# An antibody Fv at the cysteine loop of peptide deformylase

The most distinctive residue of this site is a cysteine, set in a loop of peptide deformylase from Planctomycetota. Enzymes of this family use it to hold the metal that helps remove formyl groups from new proteins. All structures and outcomes here are computer predictions, not measurements.

Target sequence: MSARLDNLSLLLYPDPRLRRRCEAVQQFDAHLAALAARMIELMRAHNGVGLAAAQVGVPLRLFVMNLSGEPQDDRVLVNPLIRDRQGSVEAEEGCLSLPEVTVQVRRAARCRITAHDLHGQPFELEGDGLPCRVWQHEVDHLNGILILDHASPSEKLALKRRLRELELGYRGAPRKARSAL

Starting antibody Fv: VH: QVQLQQSGPGLVKPSQTLSLTCGISGDSVTSTTVKWNWLRQSPSRGLEWLGRTYFRAKWYNDYAVSMKSRITINPDTSRNQFSLQLNSVTPEDTAVYYCARETKQPGQIGGGWFDVWGRGTLVTVSS VL: QSVLTQPPSASGTPGQRVTISCSGSSSNVGGIRVNWYQQVPGKPPKLLIYYNNKRASGVSDRFSGSKSGTSASLAISGLQSEDEADYYCEATDYNLNEAVFGGGTKLTVL

Predicted complex (target, then binder):
Amino acid sequence: MSARLDNLSLLLYPDPRLRRRCEAVQQFDAHLAALAARMIELMRAHNGVGLAAAQVGVPLRLFVMNLSGEPQDDRVLVNPLIRDRQGSVEAEEGCLSLPEVTVQVRRAARCRITAHDLHGQPFELEGDGLPCRVWQHEVDHLNGILILDHASPSEKLALKRRLRELELGYRGAPRKARSAL
Amino acid sequence: QVQLQQSGPGLVKPSQTLSLTCGISGDSVTSTTVKWNWLRQSPSRGLEWLGRTYFRAKWYNDYAVSMKSRITINPDTSRNQFSLQLNSVTPEDTAVYYCARETKQPGQIGGGWFDVWGRGTLVTVSS
Amino acid sequence: QSVLTQPPSASGTPGQRVTISCSGSSSNVGGIRVNWYQQVPGKPPKLLIYYNNKRASGVSDRFSGSKSGTSASLAISGLQSEDEADYYCEATDYNLNEAVFGGGTKLTVL
């Protein structure tokens, strides 16, 4: 179990596992806690503010986040659900699974998120600004949605060369890296 | 090594347009990994962010709400520079003006930090 | 009036540790990152700490940053005379989509 988690790595576009809809977590056990801890390590190693399980090839509905960079602010959201979306703000987003790609993405300006912690205890947060944007970004990953899906036609055209580079890199990757399930 | 070279007049009369230019060496104004900013500093208001221009598939601008009706920031790709125009100036616009490069960690959502600054240009608005 | 609040001055003697506070709101300091800049008189600001606690290239490990809630702190250990400068905190305000600054802290080395 932990040896498989040690082999998890960040998936890059166009890995088809990034497009899977994730399944709800039903077991709040030591395996879930170990998965979350590994995801936090990977998020920190790549200097990210959020990471979804889909991005490490695990089709479970959880994501981790840390907005401050301080270890005590590590947050785990299990079975997250976005509610009460209000307003709209367009802003630039990047993604750890799409290196050197940015897209202007329209998100709700404020929302609520309900989730469970690693012990299965429910909680709710309300927010705007950056927390709200990160929640929506990470929940998209759990639904197989990438920031590319928000790109305008002109953005898609301009990104074509970079996306091709990522596609070529994926075809040249070792086969064992592609089968992390 | 990235350097920013500012130029422009240091004296502007009230109601006229303040116009400054920032030349870039060691980087490109079309770089898709950075943003190009104007800021100012005065004793009464301290450091203030004015706005930025950047290239991501197309050109984008963000302007401070307080400046939005008067400010324009334009890139000049042939000269590898970017400019500030501030219309209808008053003595309250007297400040040291800075250009700065903004960067952030790859793959992040949110703002960055100003890692390279120009030397500053004192602009006095006086009749 | 600056958006972020800093003490206007701080002081210490050589070798001591000094901290400079920065106070904001949930929409700025409470967001992702706080940056710190050092400004020597007559020169532009220089990046000192970025992303809450990361040192810019060439910055001594005597400088450290931290953030908790809507407050951030810059600590300078082993204070030296060349540390005498103005120090500014900065954050993105996510409601305004703007960079916002503290009023600056003048550090005096006694």

Binder residues carry the prefix H: (heavy chain) or L: (light chain), and target residues carry none. Numbering is sequential along each chain, not by an antibody scheme.

## The loops facing Glu100, Leu67 and His137

The first mutant had serine in place of H:Pro106, isoleucine in place of L:Gly31 and threonine in place of L:Ile32. For predicted binding, the combination was beneficial. In CDR-H3, the proline had grazed Leu96, whereas serine hydrogen-bonded to the Glu100 backbone. In CDR-L1, the new isoleucine rested against Leu67 and Pro131, while threonine gave up its predecessor's packing on Leu130. H:Gln108 also gained a main-chain bond with Gly94. All three replacements were carried forward, though none could be credited alone.

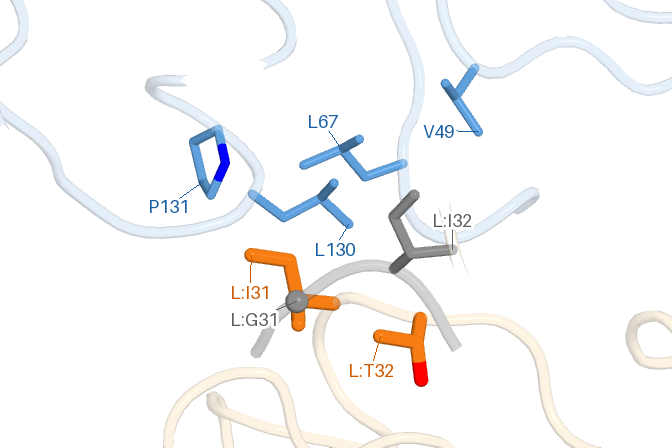
Isoleucine in place of L:Gly31 and threonine in place of L:Ile32 near Leu67, Leu130 and Pro131, with old side chains gray, new ones orange and target residues blue. Each close-up shows one of several predicted models, with close polar atoms joined by dashes; some don't hold up in repeat predictions, and the text doesn't count them.

Computationally, the mutant carrying glycine in place of both H:Ile109 and L:Ile31 bound less favorably than the best design so far. H:Ile109 had nestled against Glu93 and the helical residues Arg133, Val134 and His137. Both glycines lost the isoleucines' packing, and CDR-H3 lost its bonds to the Cys95 and Glu100 backbones. Bulk at H:109 may therefore have steadied the loop.

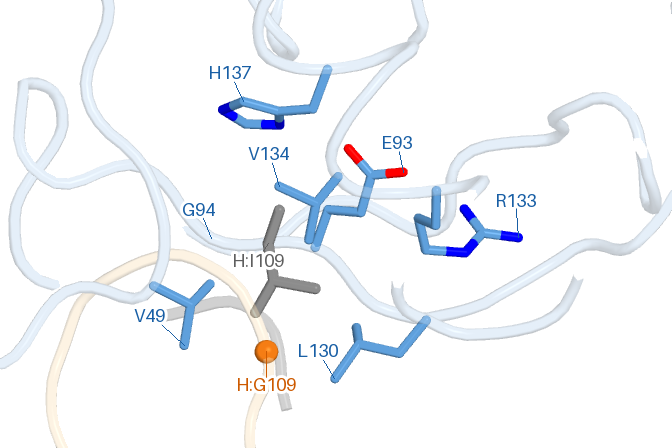
Glycine in place of H:Ile109, with Glu93, Arg133, Val134 and His137.

## The Glu92 strand and the Asn47 and Ser68 loops

The model suggested that asparagine in place of H:Tyr54, lysine in place of H:Arg56 and glutamine in place of L:Ile31 left affinity lower than before. In CDR-H2, lysine preserved the salt bridge to Glu92 and the hydrogen bond to Thr102, and asparagine stayed as peripheral as tyrosine. Glutamine lost the Pro131 contact, and H:Gly107 its main-chain bond with Leu96. The contacts singled out no culprit.

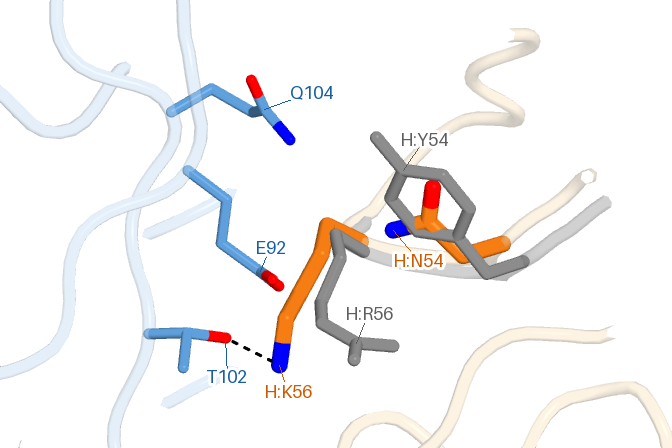
Lysine in place of H:Arg56 and asparagine in place of H:Tyr54, with Glu92, Thr102 and Gln104.

The mutant bearing leucine in place of H:Gln105 was predicted to hold the target better than the best design so far, and it was kept. Both side chains lay against Asn47, so the local contacts did not explain the gain. Farther away, L:Ile31 acquired a main-chain bond with Ser68 and L:Arg33 lost its bond to Gly48, suggesting a shift in how the light chain sat.

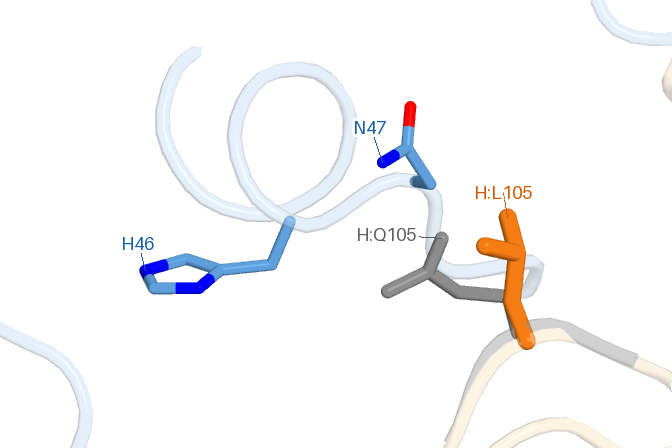
Leucine in place of H:Gln105, with His46 and Asn47.

With phenylalanine in place of H:Tyr60 and proline in place of L:Arg33, computed affinity fell sharply. Phenylalanine leaned on Gln104 just as tyrosine had. The arginine, however, had bonded to the Asn66 and Leu67 backbones and lain along Ser68 and Gly69, while proline only brushed Leu67. Light-chain bonds to Ser68 and Asn47 vanished too. Proline, which cannot donate a hydrogen bond, was the likelier cause.

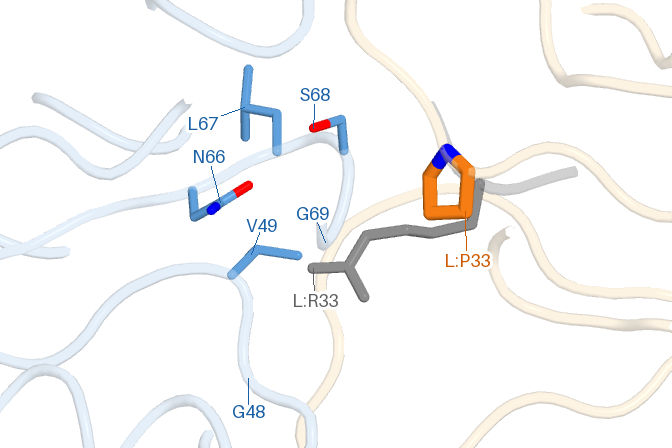
Proline in place of L:Arg33, with Asn66, Leu67, Ser68 and Gly69.

## The Cys95 backbone and its surroundings

Proline in place of H:Tyr54, serine in place of H:Gly107 and alanine in place of L:Gly30 were together detrimental to modelled binding. H:Gly107 had paired its backbone with those of Cys95 and Leu96; serine merely skimmed Gly94, and its neighbors lost bonds to Glu100 and His46. The other replaced positions had little contact before or after. Glycine can adopt backbone angles that other residues resist, which may have permitted the pairing.

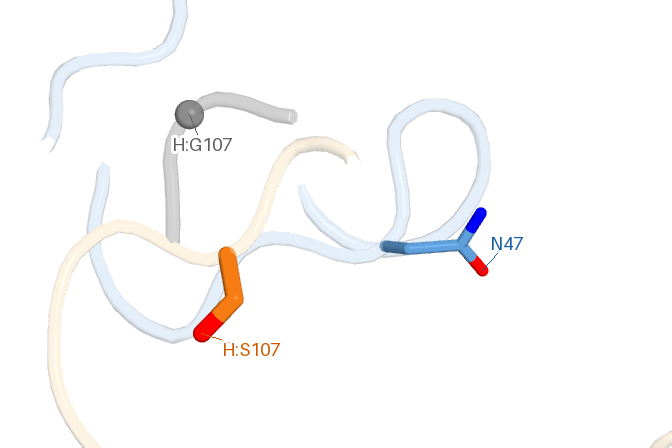
Serine in place of H:Gly107, with Asn47, and the old binder laid onto the new pose.

In the calculations, the mutant with phenylalanine in place of H:Tyr54, tyrosine in place of H:Arg56 and isoleucine in place of H:Gly110 compared very unfavorably with the best design so far. The uncharged tyrosine met Thr102 but could not form a salt bridge with Glu92, and phenylalanine made no lasting contact. Isoleucine reached Leu130, yet CDR-H3 lost its main-chain bonds with Gly94, Cys95 and Leu96. The added hydrophobic contact apparently could not repay these polar losses.

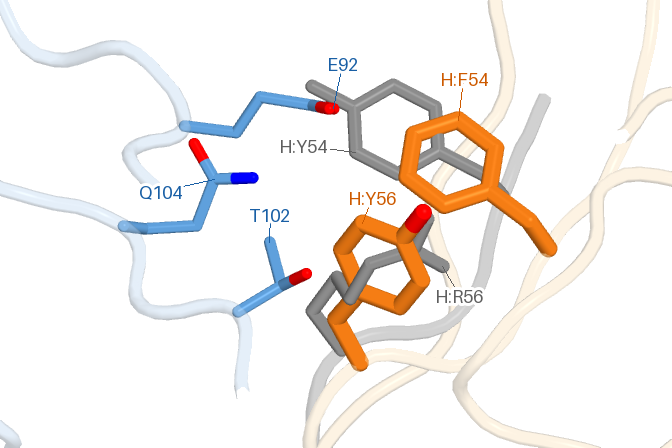
Tyrosine in place of H:Arg56 and phenylalanine in place of H:Tyr54, with Glu92, Thr102 and Gln104.

According to the model, arginine in place of L:Ile31 and histidine in place of L:Tyr51 left affinity far lower. Arginine formed a salt bridge with Asp128, abandoning Leu67, Ser68 and Pro131. In CDR-L2, tyrosine had pressed against Asn47 and bonded to its backbone, whereas the shorter histidine hardly reached it. H:Gly107 also lost its Leu96 bond. Either replacement could have been responsible.

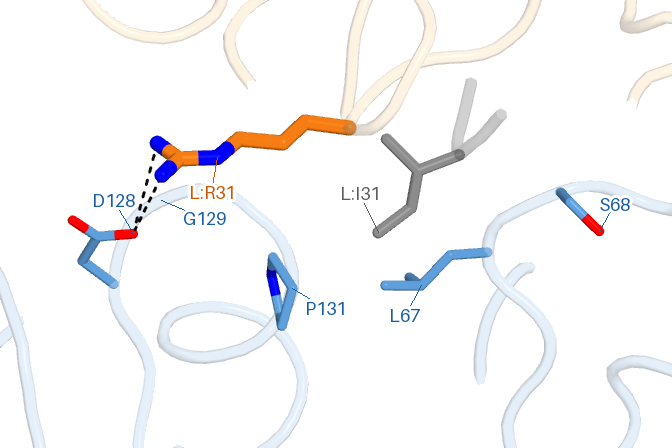
Arginine in place of L:Ile31, with Leu67, Ser68, Asp128 and Pro131.

The mutant bearing serine in place of H:Thr33, valine in place of H:Gly107 and lysine in place of L:Tyr94 was predicted to stick less well than the best design so far. Neither residue at H:33 engaged the target steadily. In CDR-L3, lysine paired with Asp128 and kept Leu130, but lost Gly129 and Pro131. Valine packed against Cys95 and Leu96 without glycine's hydrogen bonds. As with serine there, the neighboring bonds to Glu100 and His46 disappeared, strengthening the case for glycine.

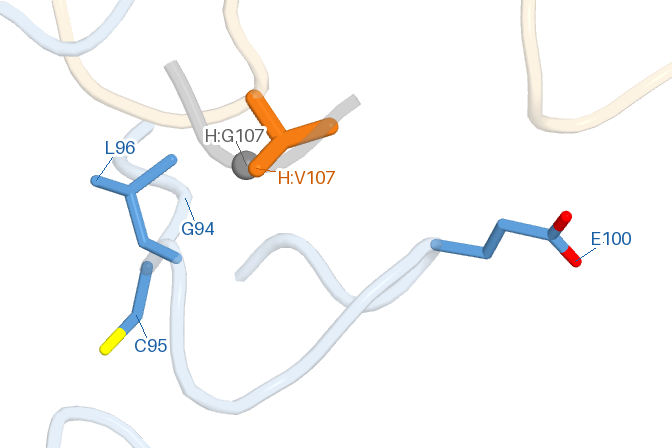
Valine in place of H:Gly107, with Gly94, Cys95, Leu96 and Glu100.

CDR-H3 next received proline in place of H:Lys104, asparagine in place of H:Ser106 and phenylalanine in place of H:Gln108, and predicted affinity dropped steeply. Proline removed a salt bridge to Glu92, and asparagine bonded to the backbone of His46 instead of Glu100. Glutamine had tied into the backbones of His46, Asn47 and Gly94; phenylalanine instead lodged among Val49, Glu93, Arg133, Val134 and His137. Broad packing again seemed a poor substitute for well-placed polar bonds.

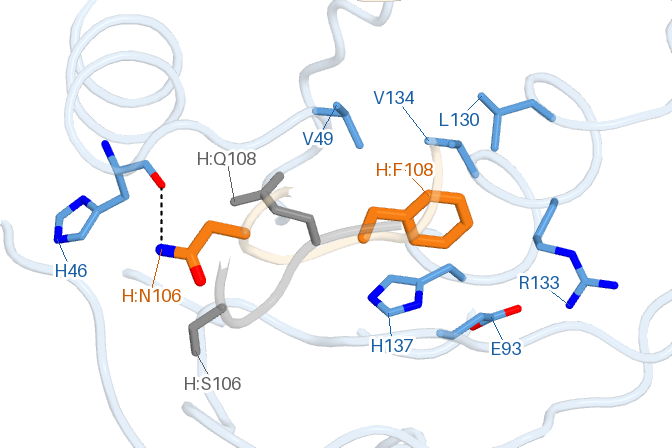
Phenylalanine in place of H:Gln108 and asparagine in place of H:Ser106, with His46, Val49, Glu93 and His137.

## The flanks near Pro99 and Pro131

As far as computed binding went, glycine in place of H:Lys35, arginine in place of H:Ser106 and glutamate in place of L:Lys54 were strongly detrimental. Glycine erased the CDR-H1 salt bridge to Glu92. Arginine lay against Pro99 and Glu100 without serine's hydrogen bond, and glutamate lost lysine's bond to Asn47. Each replacement removed a polar link, so the cost may have been shared.

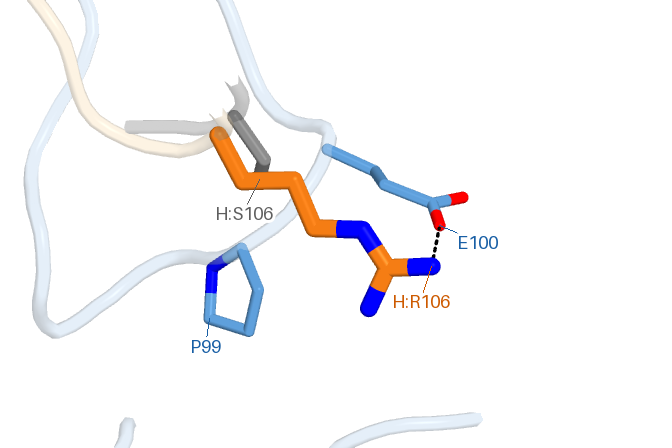
Arginine in place of H:Ser106, with Pro99 and Glu100.

Computationally, the mutant carrying glycine in place of L:Ile31 and aspartate in place of L:Asn97 bound more favorably than the best design so far, and both replacements were kept. The restored glycine only grazed Leu67 and Ser68, and L:97 had no persistent contact in either form, so the contacts left the gain unexplained. Isoleucine was evidently dispensable here, which pointed to H:109 as the likelier problem in the earlier double-glycine mutant.

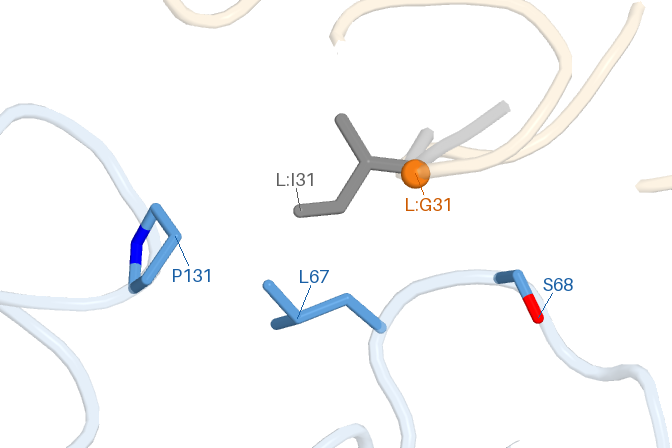
Glycine in place of L:Ile31, with Leu67, Ser68 and Pro131.

## The Val49 patch and the Gln104 strand

The model indicated that leucine in place of H:Ile109, aspartate in place of H:Gly110 and serine in place of L:Asn95 left affinity higher than before, and all three were carried forward. Leucine retained Glu93 and His137 while exchanging Arg133 for Val49 and Val134. Aspartate also settled against Val49, and serine, like asparagine, scarcely met Asp128. Better coverage of the valines plausibly outweighed the lost salt bridge between H:Lys104 and Glu92.

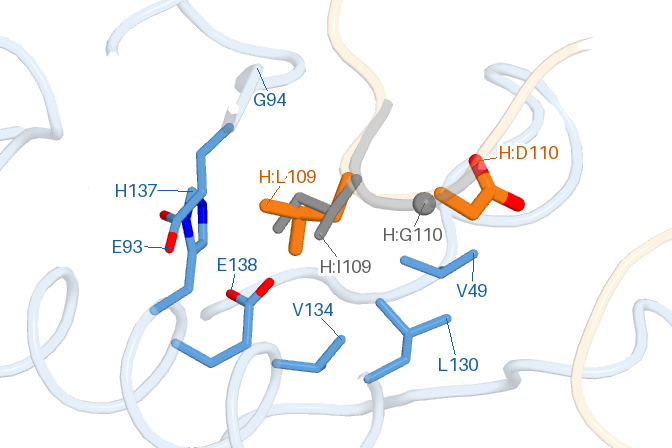
Leucine in place of H:Ile109 and aspartate in place of H:Gly110, with Val49, Glu93, Val134 and His137.

The mutant bearing alanine in place of H:Tyr54 was predicted to bind about as well as the best design so far, and it was not adopted. Tyrosine's hydrogen bond to Gln104 disappeared, while H:Lys104 regained its salt bridge with Glu92. Either the tyrosine contributed little or the changes offset each other.

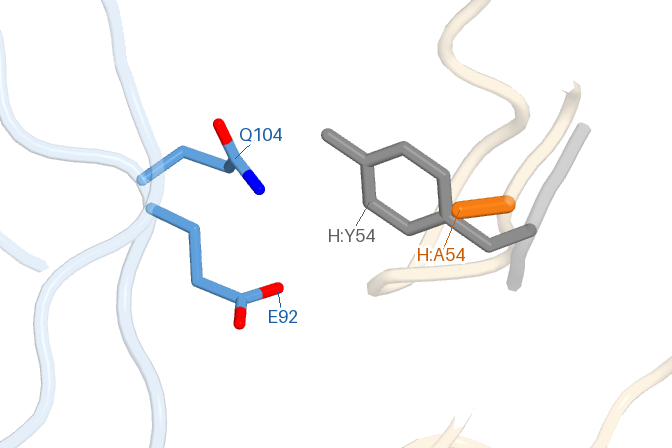
Alanine in place of H:Tyr54, with Glu92 and Gln104.

## The whole interface

The overall best design was the thirteenth mutant, predicted to bind far better than the start, with a confidently modelled interface. Its new residues were H:Leu105, H:Ser106, H:Leu109, H:Asp110, L:Thr32, L:Ser95 and L:Asp97.

Final sequences: VH: QVQLQQSGPGLVKPSQTLSLTCGISGDSVTSTTVKWNWLRQSPSRGLEWLGRTYFRAKWYNDYAVSMKSRITINPDTSRNQFSLQLNSVTPEDTAVYYCARETKLSGQLDGGWFDVWGRGTLVTVSS VL: QSVLTQPPSASGTPGQRVTISCSGSSSNVGGTRVNWYQQVPGKPPKLLIYYNNKRASGVSDRFSGSKSGTSASLAISGLQSEDEADYYCEATDYSLDEAVFGGGTKLTVL

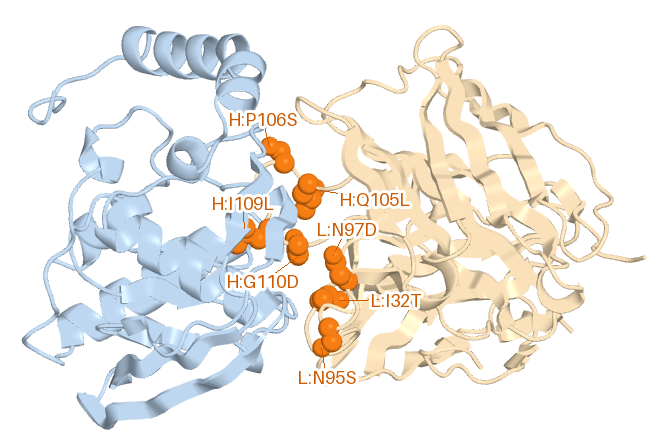
The final complex, with the target pale blue, the binder pale orange and side chains that differ from the start as orange spheres.

Most replacements came in groups, so preferences at single positions remain inferences. The predictions favored a CDR-H3 that hydrogen-bonded to the target's backbone, with serine at H:106 for Glu100, glycine at H:107 for Cys95 and Leu96, and glutamine at H:108 for His46, Asn47 and Gly94. Around these they favored leucine at H:105, the only gain shown in isolation, and an aliphatic residue at H:109, best as leucine accompanied by aspartate at H:110.

They also favored positive side chains at H:35 and H:56 facing Glu92, arginine at L:33 along the Asn66 loop, tyrosine at L:51 and lysine at L:54 beside Asn47, and tyrosine at L:94 over Leu130 and Pro131. They disfavored designs that added a side chain at H:107, removed the one at H:109, put proline at L:33, or surrendered the CDR-H3 hydrogen bonds for extra bulk or a salt bridge to Asp128.